Side-chain changes in a minibinder for ribosome-binding factor A

A phenylalanine on a strand sits at the center of this site on ribosome-binding factor A from Candidatus Kinetoplastibacterium, with a loop beside it and a helix bearing aromatic and acidic residues nearby. The binder has 63 residues and three helices. All structures and outcomes here are computed, and none is confirmed by experiment.

Target sequence: MKNNSTSNRNIRIAKQIQKDLSEIIRKTYSLNQVGVCTISRVELSVDYAHAKVYFTVFGLDHFEVECFLNKKSGWLHSCLYKILKIHTVPNIQFLYDSQFYETDKLLDLIKQANSSDNQFIN

Starting binder: PPLFTEEEARLIRRIAAQFEGASIRELRINIQILKEQEQTPFIRELIRIARRILAEKEAAAAQ

Folding the sequences together gives this model.
Amino acid sequence: MKNNSTSNRNIRIAKQIQKDLSEIIRKTYSLNQVGVCTISRVELSVDYAHAKVYFTVFGLDHFEVECFLNKKSGWLHSCLYKILKIHTVPNIQFLYDSQFYETDKLLDLIKQANSSDNQFIN
Amino acid sequence: PPLFTEEEARLIRRIAAQFEGASIRELRINIQILKEQEQTPFIRELIRIARRILAEKEAAAAQ
């Protein structure tokens, strides 16, 4: 019974962090600093002490944006602390979401092999 | 008055260039990402550009 309860709360808090960080970043940093930066998912540790924040970006080099955001992670943690009404706010690490494109590329190629829609076009 | 700031215009041009180099599949994914954002005039313009480039690439691939 408690097993599913912990998992569900973890998911809800991770989604709240995603929403709050997205808004903080949009309000705080210019497009020249972070480009079009999208938080794709948040992976919250079981003890809520650590959060991996996966992002995508258009317009800037994702290595540069990753470095920039991680330098700001302490300040972003403070912003979250002010907004979230939880006892422990996780330490934040930003990671480029390379899986998002690579997984979809492989699945798309498999679909093309089995689908007439794109077999002749691509 | 201009529709976009100079900062926004520069970024739009850079992103458009990235879209020109992207595959059809990557463009479809990129449009999906942009649709999930708050739909500001800036985001709507990026979607418009991405859709135009996608249509051009799809037409070229059909020949």

Each trial makes one change to the baseline, the best binder so far.

Trial 1. Binder Q18, in helix 1, hydrogen bonds to the backbone of target G59. Would the binder be expected to bind better or worse after Q18K?

Result: Far worse, by prediction. The variant cannot be placed reliably on the target. The loop backbone may suit a neutral amide better than a longer, charged lysine. Q18 stays.

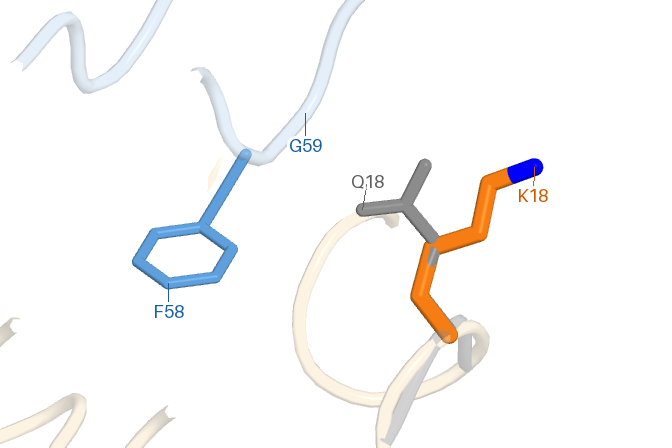
Q18K laid onto the earlier pose near target F58 and G59, with the old side chain gray, the new one orange and target residues blue. Each close-up shows one of several predicted models, with close polar atoms joined by dashes; only those that persist from model to model count as bonds in the text.

Trial 2. Binder I15, in helix 1, rests against target F58 and G59. Does I15F do anything to predicted binding?

Result: Not really, so I15 stays. The ring keeps both contacts and reaches target V36. The pose shifts, bringing binder E26 against target Y101, while binder R14 and F42 lose their packing on target G59 and V36, respectively. The gains and losses may cancel.

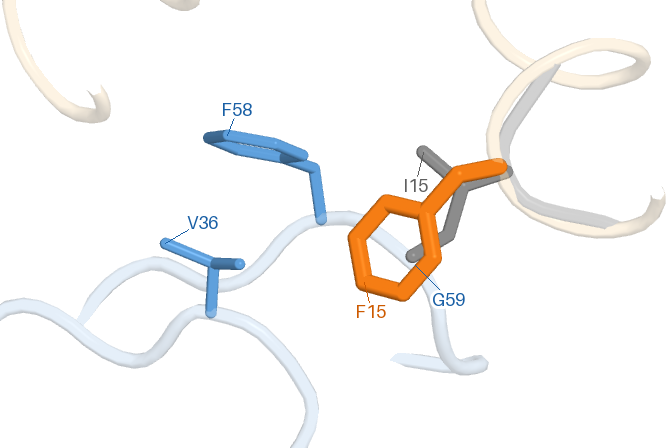
I15F with target V36, F58 and G59, the old binder laid onto the new pose.

Trial 3. Binder E26, in helix 2, forms a salt bridge with target K105. Is E26Q harmful or helpful to the modelled complex?

Result: Neither; it is roughly neutral. The pose shifts, the glutamine only grazes target Y101, and binder F42 leaves target V36. The salt bridge appears dispensable, but removing it gains nothing, and E26 stays.

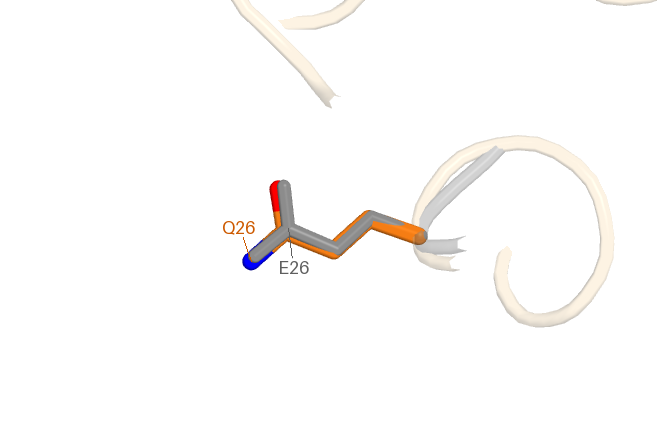
E26Q, the old binder laid onto the new pose, with no target residue close enough to draw.

Trial 4. Binder N30, in helix 2, lies against target F58 and Y101 and hydrogen bonds to the latter. How does N30F affect predicted affinity?

Result: Predicted affinity falls sharply, and no dependable pose emerges. Phenylalanine cannot make the hydrogen bond and is probably too bulky for the space beside the two target rings. N30 stays.

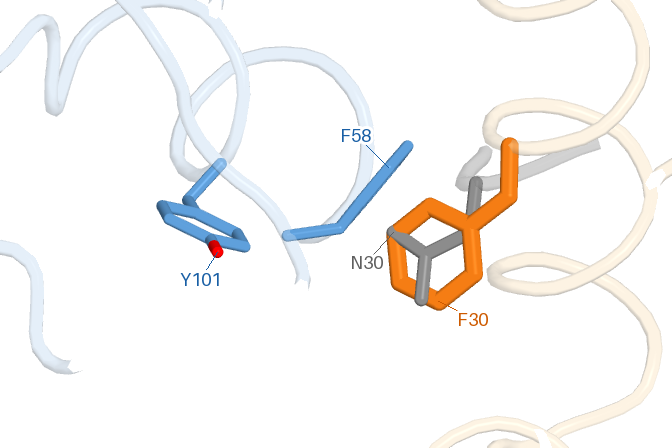
N30F with target F58 and Y101.

Trial 5. Binder I29, in helix 2, contacts the rings of target F100 and Y101. Is the I29H variant expected to hold onto the target as well as before?

Result: Yes, and it is predicted to hold far better, so I29H enters the baseline. Histidine touches the same two residues. Binder E26 now meets target Y101 and approaches the like-charged D104, while binder N30 stops packing against Y101. A flat, polar ring may suit this aromatic pair, though the contacts alone do not explain so large a gain.

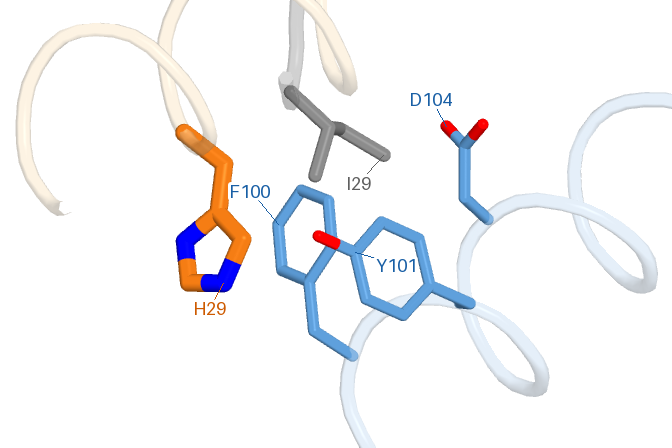
I29H with target F100, Y101 and D104.

Trial 6. Binder A62, near the end of helix 3, has no lasting contact with the target. Can A62N be regarded as beneficial for predicted engagement?

Result: No, it is inconsequential. Asparagine finds no steady partner either, presumably because the position lies outside the interface. A62 stays.

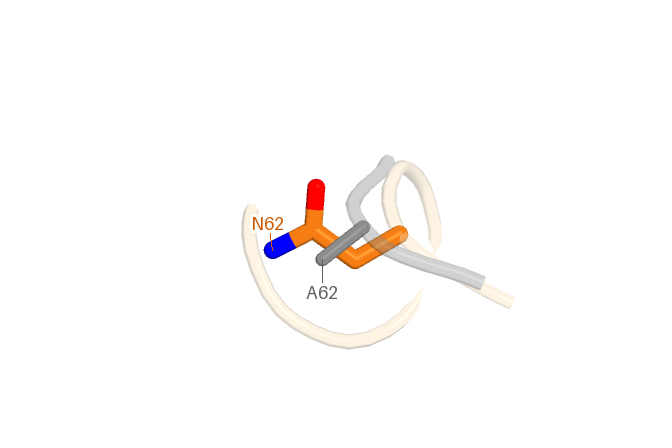
A62N, with no target residue close enough to draw.

Trial 7. Binder R14, in helix 1, lies against target G59 and hydrogen bonds to its backbone. Would predicted binding be better or worse after R14G?

Result: Far worse. Glycine makes no lasting target contact, and binder I33 loses touch with target T56. The lost hold on the loop probably matters, and glycine's flexibility may also loosen the helix. R14 stays.

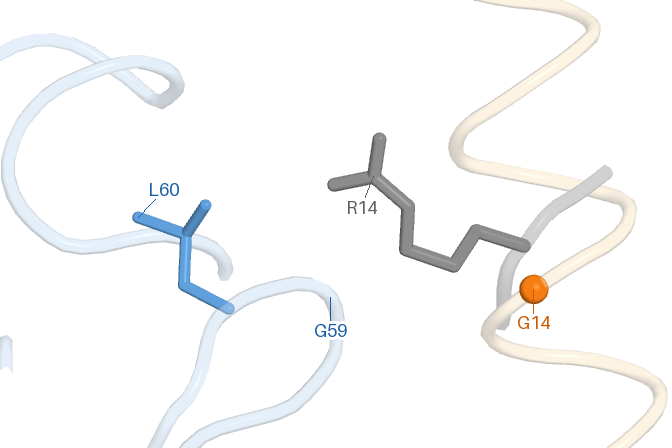
R14G with target G59 and L60.

Trial 8. Binder L34, in helix 2, presses against target F58. Does L34A make any difference to modelled binding?

Result: Yes, it greatly weakens predicted binding, leaving no trustworthy pose. Alanine is probably too short to cover the F58 ring and leaves a gap in the hydrophobic center of the interface. L34 stays.

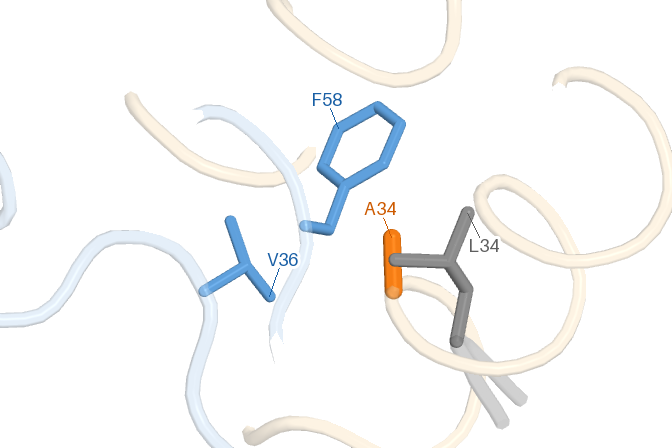
L34A with target V36 and F58.

Trial 9. Binder E26 now touches target Y101 and D104, which puts two negative charges close together. Is E26R harmful or helpful to the predicted complex?

Result: Very harmful, so E26 stays. Arginine settles against target F100 and Y101 without pairing with D104. Binder N30 loses its hydrogen bond to Y101, and binder I33 leaves target T56. Since glutamine is tolerated here in the starting design, arginine's bulk or positive charge is a likelier cause than the loss of the acid.

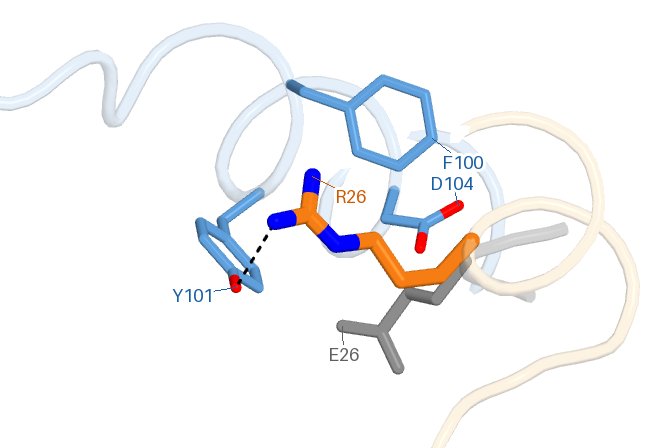
E26R with target F100, Y101 and D104.

Trial 10. Binder R25, in helix 2, rests on target D104 and forms a salt bridge with it. What is the effect of R25L on predicted affinity?

Result: Predicted affinity drops greatly. Leucine only brushes target F100, D104 and L107. In this baseline, such light contact seems unable to replace what arginine supplies at the acidic helix. R25 stays.

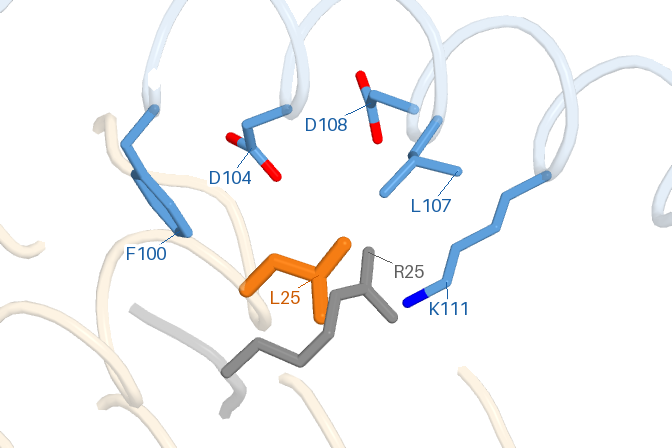
R25L with target F100, D104, L107, D108 and K111.

Trial 11. Binder E38, in the loop after helix 2, forms a salt bridge with target R26. Is the E38K variant expected to hold on as well as before?

Result: No, its predicted hold is much weaker. Lysine hardly reaches target R26, and binder N30 loses its hydrogen bond to target Y101, although binder E26 gains contact with target F100. Replacing an attractive charge pair with a repulsive one is the likely cost. E38 stays.

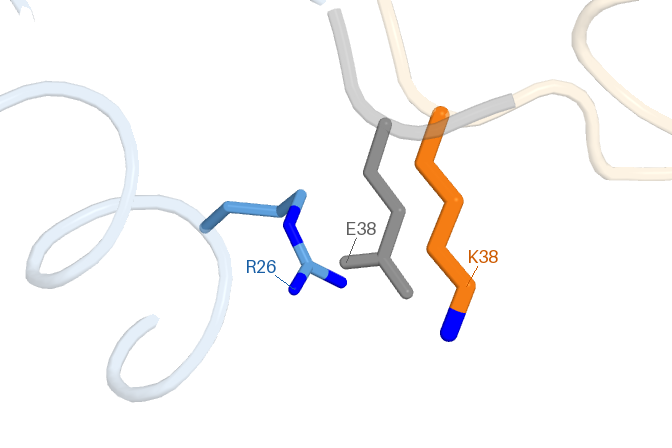
E38K with target R26.

Trial 12. Binder H29 sits against target F100 and Y101. Can H29M be regarded as beneficial for modelled engagement?

Result: No, it is detrimental, and H29 stays. Methionine touches the same rings, but the pose shifts. Binder N30 gains packing on target Y101, binder I33 trades target T56 for F100, and binder E26 no longer holds its charge close to target D104. Isoleucine, methionine and histidine all reach the aromatic pair, which suggests that histidine's advantage lies in its shape or polarity.

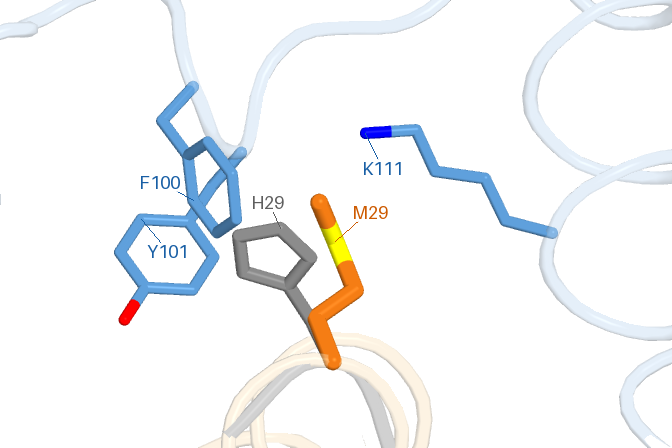
H29M with target F100, Y101 and K111, the old binder laid onto the new pose.

Trial 13. Binder L11, in helix 1, contacts target L31 and G59. Would the binder be expected to bind better or worse after L11M?

Result: Better, by prediction, and L11M joins I29H in the baseline. Methionine keeps both contacts, while binder E7 now lies against target L31 and hydrogen bonds to the backbones of L31 and N32. The flexible, unbranched side chain may let this end of the helix settle closer.

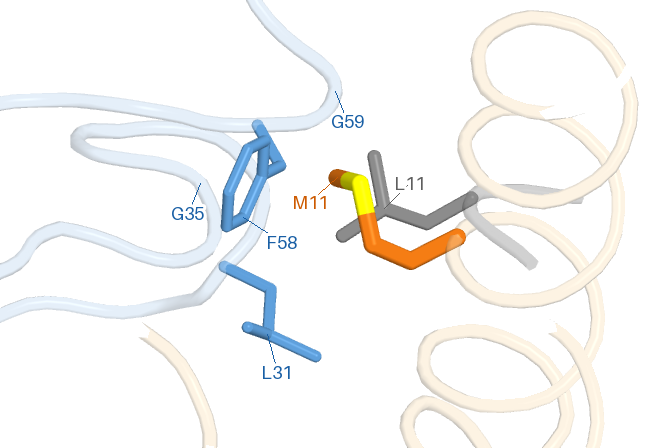
L11M with target L31, G35, F58 and G59.

Trial 14. Binder R25 now touches target F100 as well as D104, its salt bridge partner. Does R25H do anything to predicted binding?

Result: Not really, it is neutral. Histidine remains against D104 and hydrogen bonds to target K111. That bond may offset the lost salt bridge and F100 contact, or this baseline may depend little on the position. R25 stays.

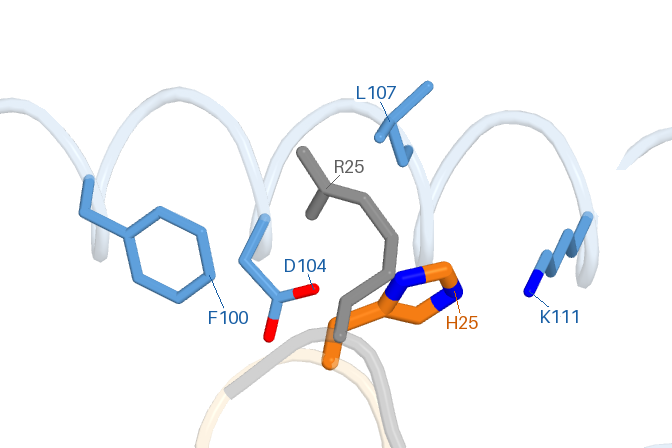
R25H with target F100, D104, L107 and K111.

Trial 15. Binder R25 still contacts target F100 and pairs with D104. With M11 in the baseline, is R25L harmful or helpful to the modelled complex?

Result: Neither; it is roughly neutral, although leucine keeps no steady target contact. The same change is very costly in trial 10, whose baseline lacks only L11M. Perhaps the added contacts along helix 1 make the salt bridge less necessary, so the value of a residue can depend on the rest of the design. R25 stays.

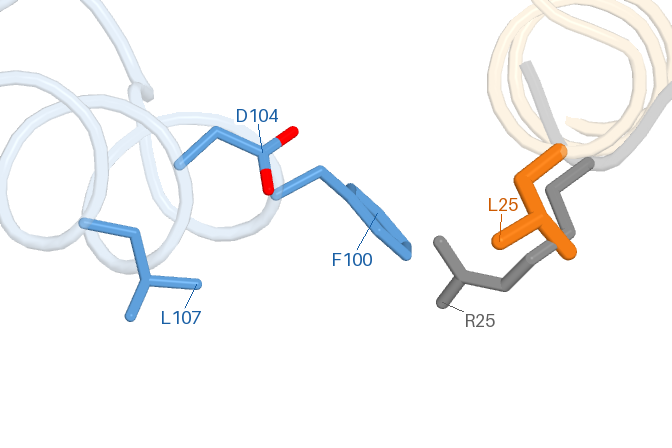
R25L with target F100, D104 and L107.

Trial 16. Binder Q37, in the loop after helix 2, hydrogen bonds to target T38 and to the backbone of target C37. How does Q37H affect predicted affinity?

Result: Predicted affinity increases, and Q37H is carried forward. Histidine keeps only the bond to T38, but binder M11 gains contact with target L60, and binder Q18 with target F58. The benefit may come from a closer fit across the interface that outweighs the lost hydrogen bond.

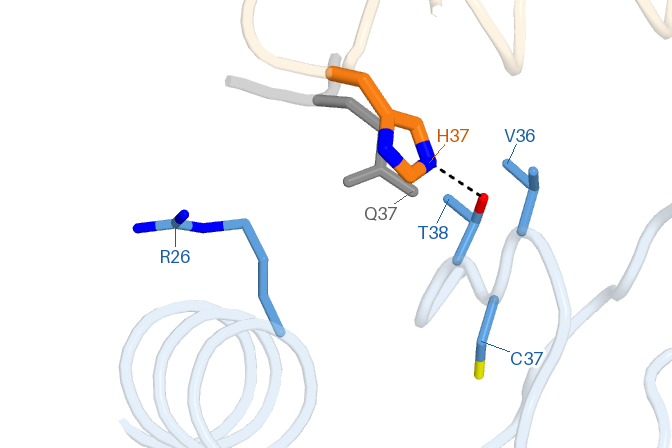
Q37H with target R26, V36, C37 and T38.

The best design overall is L11M+I29H+Q37H, which is predicted to bind far better than the starting binder and has a confidently modelled interface.

Final binder: PPLFTEEEARMIRRIAAQFEGASIRELRHNIQILKEHEQTPFIRELIRIARRILAEKEAAAAQ

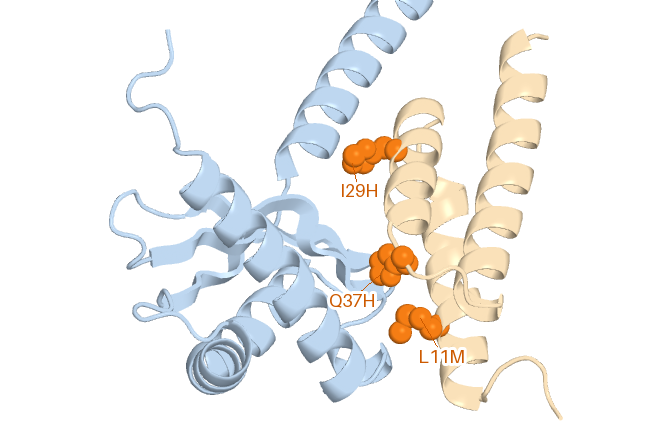
The whole final complex, with the target pale blue, the binder pale orange and the side chains changed by L11M+I29H+Q37H as orange spheres.

The predictions favor a binder that surrounds target F58 with hydrophobic side chains, here I15, F19, I33 and L34, alongside a small polar N30 that hydrogen bonds to target Y101. Against target F100 and Y101, they prefer histidine at binder position 29 to isoleucine or methionine. Around target L31 and the G59 loop, they favor methionine at binder position 11, glutamine at 18 and arginine over glycine at 14, although R14 is not among the final design's steady contacts. In the binder's loop, they favor histidine at 37, bonding to target T38, and glutamate over lysine at 38, near target R26.

On the binder, the predictions argue against alanine at 34, a bulky ring at 30, glycine at 14, and the long, positive side chains tried at 18, 26 and 38. Phenylalanine at 15, glutamine at 26 and asparagine at 62 are tolerated but add nothing. At 25, arginine facing target D104 is the safest choice, with histidine or leucine predicted to serve about as well once M11 is present.